The target is the cytoplasmic chaperone TorD from Pseudomonadota, or possibly one domain of it. The site lies mainly on a helix near its N-terminus and the loops on either side.

Target sequence: MSTEITPFEALLQIVDAAGSQSKLAAALGVSSTAAWKWVQSSKRLPAEYVLTAERLYGVSRHDLRPDIYPRDYPPAGKLGRKRRDSHRLCEAAK

The binder is a nanobody, starting from this sequence: AVQLQASGGGFVQPGGSLRLSCAASGFDFSDYTGGWFRQAPGKEREFVSYITPKLNYTYYEDSVKGRFTISRDNSKNTVYLQMNSLRAEDTATYYCAAGRLLPRDAEYWDYWGQGTQVTVSS

Co-folded model of the target and the binder:
């Protein structure tokens, strides 16, 4: 049994939280067509919107794009190594 | 007080159907994802299905996909699980849950019901 949602499930969660694809698009400053294409084709949120979506909707960057923000760093209490452990593998310092 | 009350369990023959209900009180369920989990004796609790609060996006564990249908009625603060084509391996206590995030891990669900027993016997 997987304990983690897929990037597509996470994308659909932010669409639901926004109330529609069009409302998500407006909140992220993109066209409704762009949001539609994410749901129909790429099945994930583009990297540049991940932190904004996390802030607006509370859906973790690690769920939205685990390829960019990996989850394999243990949370606090498992190995005593919490913080932005995925940060050392992020594509950027800001 | 916050409560989730699951009901609708019972005894059924293989191939039969049951509809579970989970009524929420003490909070606004319309802001929460509704979920169902199940636990057979001696086994770990496993995820069954969820439904999102506003757009009713659904996800099903593979073993129940095509046989179970989750739904919700926000005006009644209730989530349902329609279980068709029941099999012996579906025998378990079924728990409903409410959460603000969509991990399939039980740890991420904020509120839990007491459970309702489903027994599928030949």
């Amino acid at each position: 049994m997987s304990t983690e949602i897929t990037p597509f499930e996470a994308l659909l969660q932010i669409v639901d939280a926004a109330g529609s694809q069009s409302k998500l698009a407006a909140a992220l400053g993109v066209s409704s067509t762009a949001a539609w294409k994410w749901v129909q084709s790429s099945k994930r949120l583009p990297a540049e919107y991940v932190l904004t979506a996390e802030r607006l909707y509370g859906v973790s960057r690690h769920d939205l794009r685990p390829d960019i923000y990996p989850r394999d760093y243990p949370p606090a209490g498992k190995l005593g190594r919490k913080r932005r452990d995925s940060h050392r593998l992020c594509e950027a310092a800001k | 007080a916050v409560q989730l009350q699951a009901s609708g369990g019972g005894f059924v023959q293989p191939g039969g159907s049951l509809r579970l209900s989970c009524a929420a009180s003490g909070f606004d369920f319309s802001d929460y994802t509704g979920g169902w989990f199940r636990q057979a004796p001696g086994k770990e609790r496993e995820f069954v299905s969820y439904i999102t609060p506003k757009l009713n996006y659904t996800y099903y564990e593979d073993s129940v996909k095509g046989r179970f249908t989750i739904s919700r009625d926000n005006s009644k603060n209730t989530v349902y699980l329609q279980m068709n084509s029941l099999r012996a391996e579906d025998t378990a206590t079924y728990y409903c849950a409410a959460g603000r995030l969509l991990p399939r891990d039980a740890e991420y669900w904020d509120y839990w019901g007491q459970g309702t027993q489903v027994t599928v016997s030949s």

Every structure and every change in binding here is a computed prediction, with nothing measured. Residues are numbered sequentially along each chain, not by an antibody scheme. Edits are always to the binder, and each variant is compared with the reference, the best design so far.

What does L101N/R104E do in CDR3? The modelled interface deteriorates sharply. In the reference, L101 grazes target Q13 and G58, while R104 forms a salt bridge with target E9. The variant cannot be placed reliably. Putting an acid opposite an acid is a plausible cause, though the two edits are not separated.

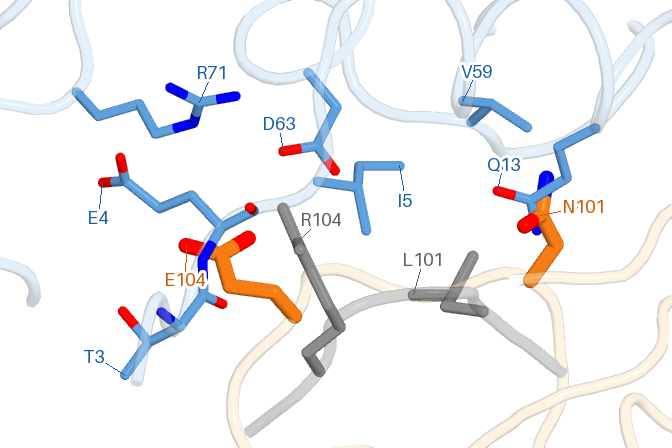
L101N/R104E laid onto the earlier pose near target T3, E4, I5 and Q13, with old side chains gray, new ones orange and target residues blue. These views use one predicted model apiece and draw its polar contacts as dashes; the text goes by what most predictions agree on, which may be fewer bonds.

How does P53R fare in CDR2? It is predicted to impair binding severely. Proline rests against target D16; arginine instead makes a backbone hydrogen bond to it, and the binder shifts. The compact, rigid ring may help shape this loop.

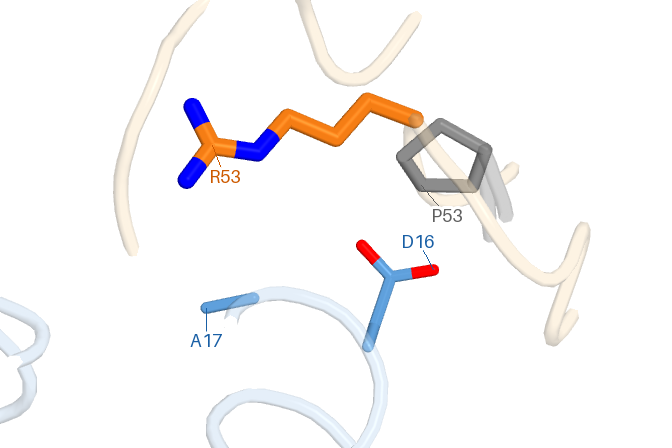
P53R beside target D16 and A17.

What about L101Q in CDR3? The modelled interface improves, making this the reference. Leucine's faint contacts with target Q13 and G58 give way to equally faint ones with Q13 and D63 in a shifted pose, which hardly explains the gain.

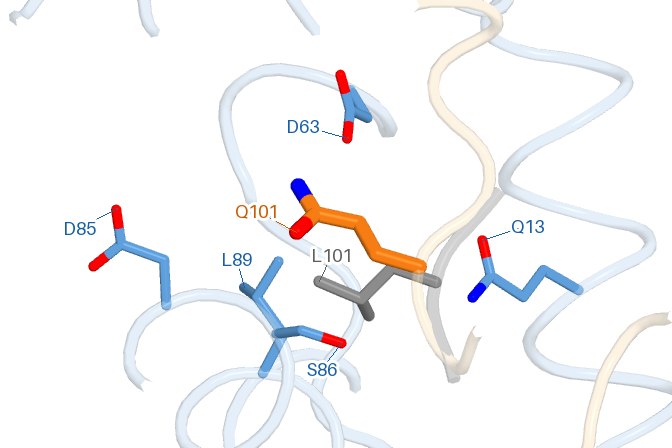
L101Q near target Q13 and D63, with the old binder laid onto the new pose.

Does removing a CDR3 charge with D105N matter? Predicted binding is about the same, so the reference stays. Aspartate only brushes target T3 and K78, and asparagine makes no lasting contact, so there seems little to lose.

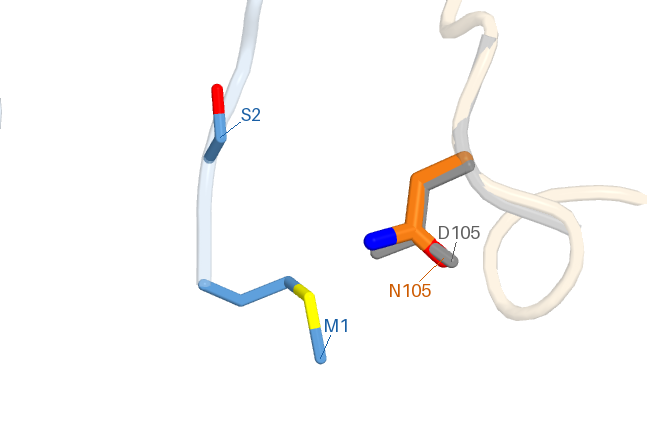
D105N near target M1 and S2, with the old binder laid onto the new pose.

What follows from Y59L in CDR2? The modelled interface deteriorates badly. Leucine still lies against target E9, as tyrosine does, but the pose moves and binder Y50 loses both its hydrogen bond and its packing with E9. The aromatic ring may help hold that neighboring contact in place.

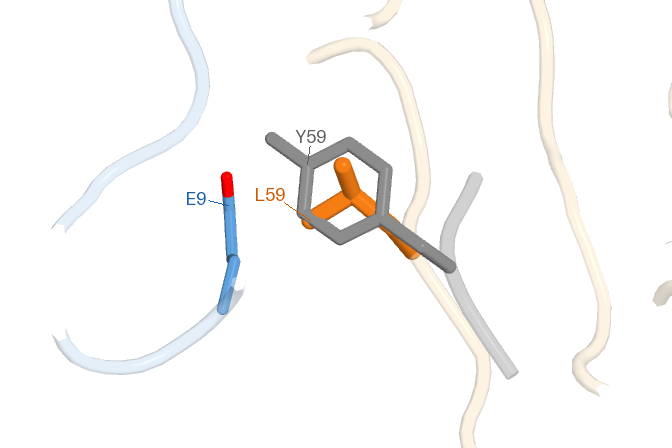
Y59L beside target E9.

How does CDR3 respond to L102P? The edit is predicted to impair binding greatly. Leucine sits against target I5 and Q13, whereas the proline variant has no dependable pose. Proline shortens the side chain's reach and constrains the backbone, and either could be responsible.

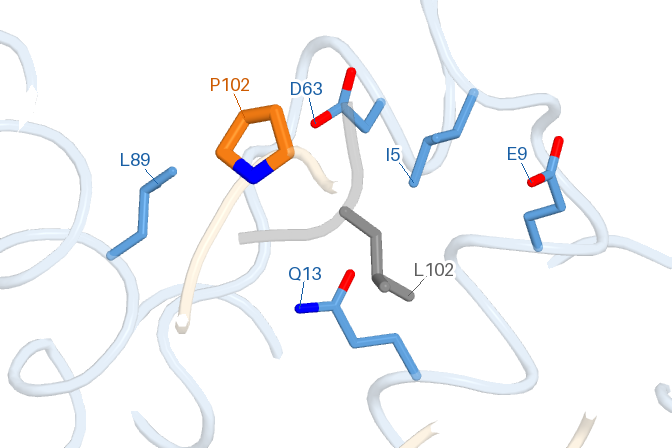
L102P laid onto the earlier pose near target I5, E9 and Q13.

What happens with a new tyrosine in each of CDR2 and CDR3, L55Y/Q101Y? The modelled interface deteriorates, and the binder adopts a different pose. Position 55 keeps its contacts with target D16 but trades V15 and G19 for L12. Position 101, once peripheral, now packs against target K23 and A27 and makes backbone hydrogen bonds with target A18 and Y57. New contacts need not mean a better fit, and neither edit can be blamed alone.

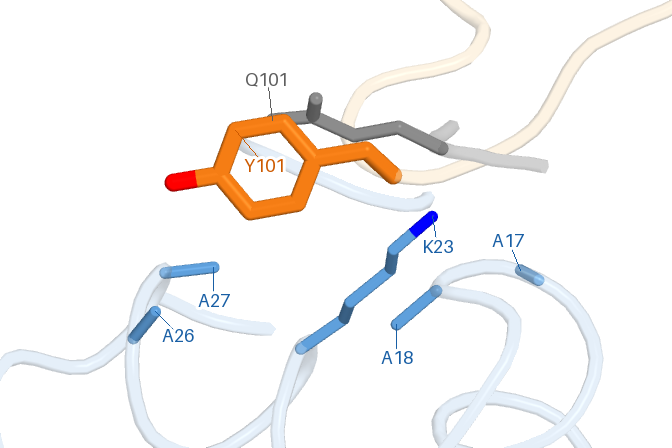
Q101Y near target A18, K23 and A27, with the old binder laid onto the new pose.

And K54Y/E107W, which puts aromatics in place of charges in the same two loops? It is predicted to impair binding heavily. Y54 still engages target D16 but lacks lysine's hydrogen bond to the backbone of target A17. W107 gives up glutamate's contact with target K82, and binder P53 slips off D16. Any of these losses could contribute.

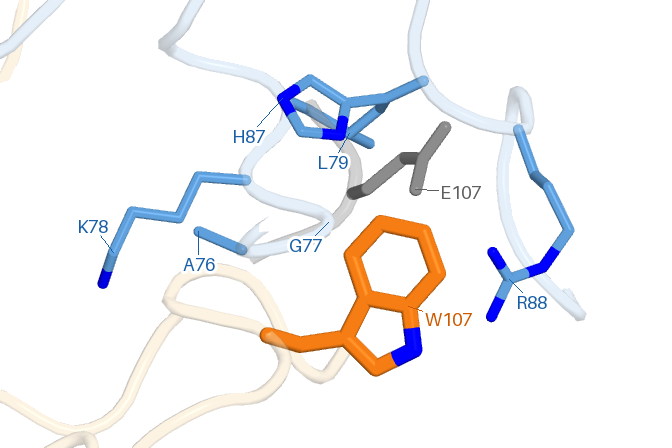
E107W near target G77, K78 and L79, with the old binder laid onto the new pose.

What does P103S do in CDR3? It is predicted to improve binding, and joins L101Q in the reference. Serine, like proline, only skims target T3 and I5, but neighboring L102 gains packing against target E9. A more flexible backbone may let the loop settle better.

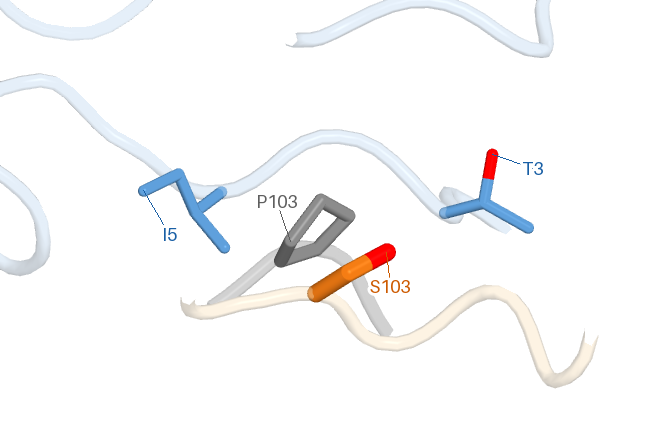
P103S beside target T3 and I5.

How about D28T/Q101L, spanning CDR1 and CDR3? The modelled interface is about as good as before, and neither edit is kept. Position 28 has no stable target contact in either form. At 101, light touches on target Q13 and R81 become light touches on target Q13, Y57, G58 and D85. Binder L102 gains a backbone hydrogen bond to Q13, without net benefit.

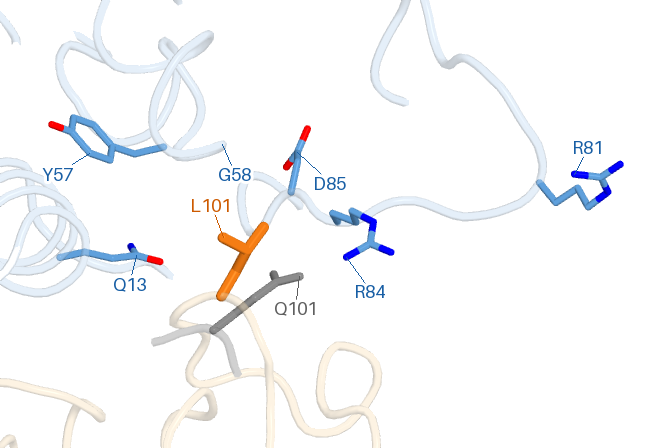
Q101L near target Q13, Y57, G58 and D85.

What comes of P53T/Y57G in CDR2? The modelled interface deteriorates steeply, leaving no trustworthy pose. In the reference, P53 meets target D16 and binder Y57 covers target L12, V15 and D16. Glycine has no side chain to cover that partly hydrophobic patch, although losing the proline may also matter.

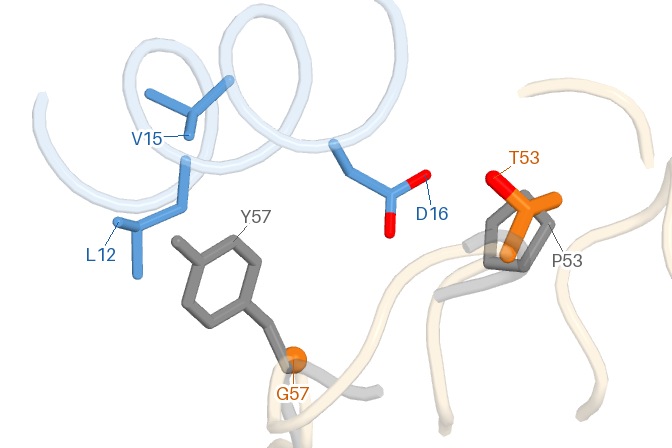
P53T/Y57G laid onto the earlier pose near target L12, V15 and D16.

What about a single edit there, Y57V? It is predicted to impair binding by a wide margin. Valine reaches only target L12, losing V15 and D16, and binder Y59 comes away from target E9. Hydrophobicity alone seems insufficient without the ring's breadth.

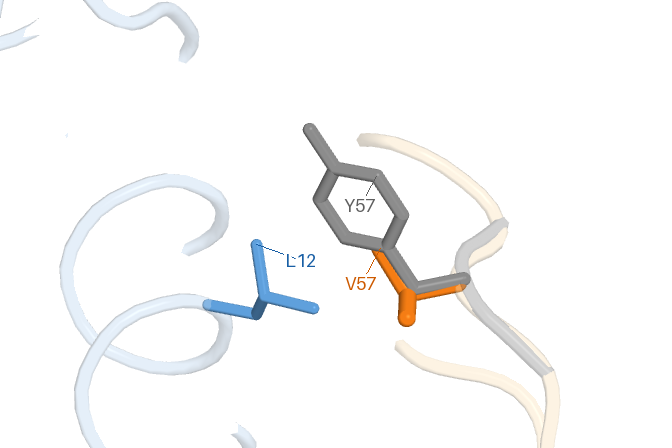
Y57V beside target L12, with the old binder laid onto the new pose.

How does D105N behave now that S103 is present? Predicted binding holds level, and the reference is unchanged. Both aspartate and asparagine lie against target T3, a contact that apparently does not need the charge.

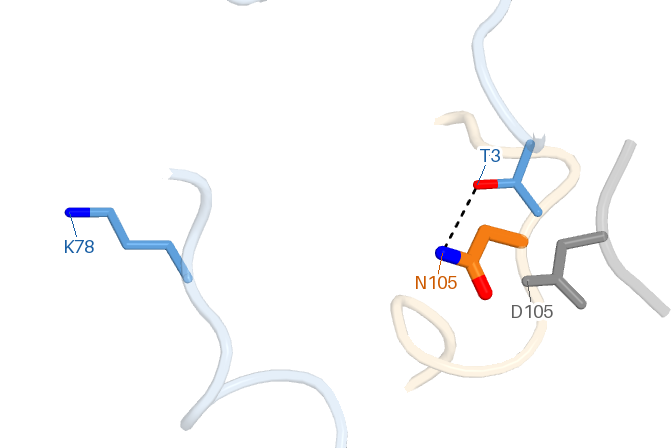
D105N near target T3 and K78.

What is the effect of replacing two CDR2 tyrosines with Y57N/Y59L? The modelled interface deteriorates drastically. The edits remove one ring from target L12, V15 and D16 and another from target E9, and no reliable pose emerges. This agrees with the single edits at both positions, though Y57N itself is not isolated.

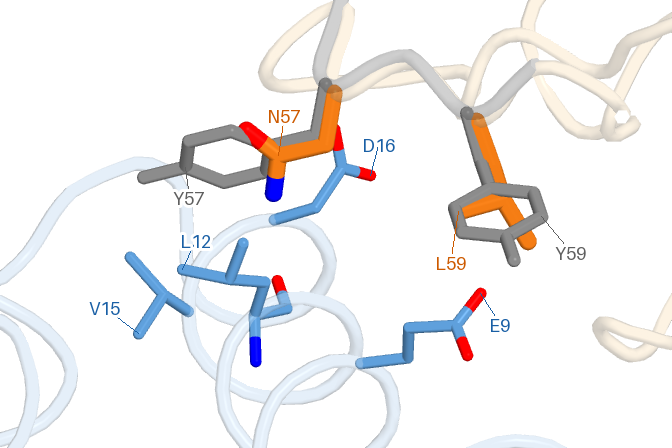
Y57N/Y59L laid onto the earlier pose near target E9, L12, V15 and D16.

What does Q101L/D105N do in CDR3? The pair is predicted to improve binding and is carried forward. Where Q101 grazes target Q13 and R81, L101 packs against target T3, while position 105 leaves T3 and just brushes target E4. Binder L102 and S103 both gain hydrogen bonds with T3, and S103 packs there too.

These gains apparently outweigh the loss of binder P53's packing on target D16, Y59's on target E9, and R104's hydrogen bond to the target E4 backbone. Since D105N alone and Q101L alongside D28T make little difference, the benefit may depend on the combination.

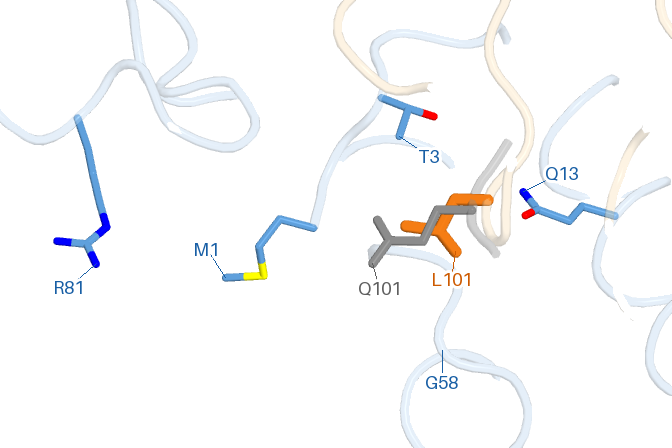
Q101L near target M1, T3 and Q13.

How does K54V fare in CDR2? The modelled interface deteriorates markedly. Valine keeps the contacts with target D16 and adds packing on V15 and G19, but loses the hydrogen bond to the target A17 backbone. As the binder shifts, its P53 regains D16 and its L55 reaches target Q21 and V39, yet both T52 and L55 lose their hydrogen bonds to D16. The extra packing seems a poor exchange for that polar network.

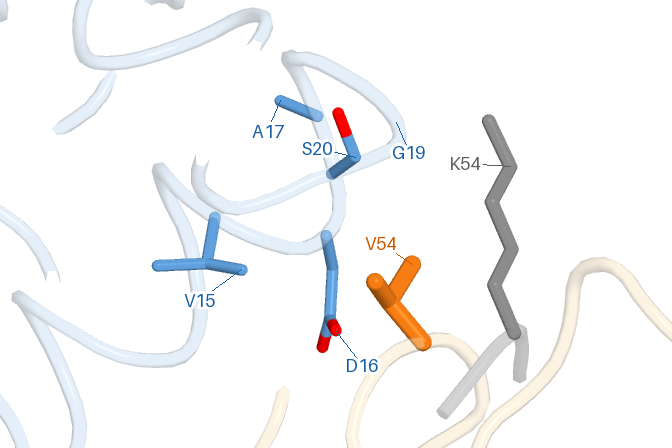
K54V near target V15, D16, A17 and G19.

The best design overall is the one reached with Q101L/D105N. With position 101 back to leucine, it differs from the start only by P103S/D105N. It is predicted to bind far better than the start, and its interface is modelled with confidence.

Its sequence: AVQLQASGGGFVQPGGSLRLSCAASGFDFSDYTGGWFRQAPGKEREFVSYITPKLNYTYYEDSVKGRFTISRDNSKNTVYLQMNSLRAEDTATYYCAAGRLLSRNAEYWDYWGQGTQVTVSS

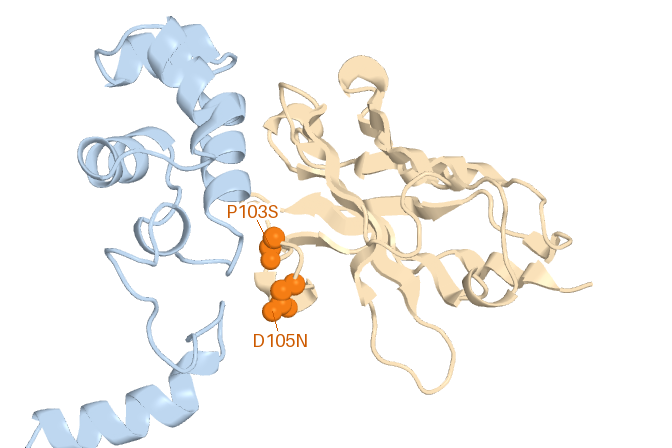
The final complex, with the target pale blue, the binder pale orange and the side chains that differ from the start as orange spheres.

What does this target want from a binder? The predictions favor a CDR2 that surrounds target D16 with hydrogen bonds from T52 and the backbones of K54 and L55, with the lysine also reaching the target A17 backbone. Binder L55 and a broad aromatic at 57 cover the patch around target L12 and V15. Target E9 takes a hydrogen bond from binder Y50 and a salt bridge from a positive side chain at 104.

In CDR3, they favor leucine at 102 against target I5, E9 and Q13, and a small polar serine at 103. With L101 and N105 together, the loop also hydrogen-bonds to target T3.

The predictions argue against shrinking binder Y57 or Y59, and against arginine at 53, valine at 54, proline at 102 and, less certainly, an acid at 104. P53 and Y59 look worth keeping even though their direct packing is absent from the final model.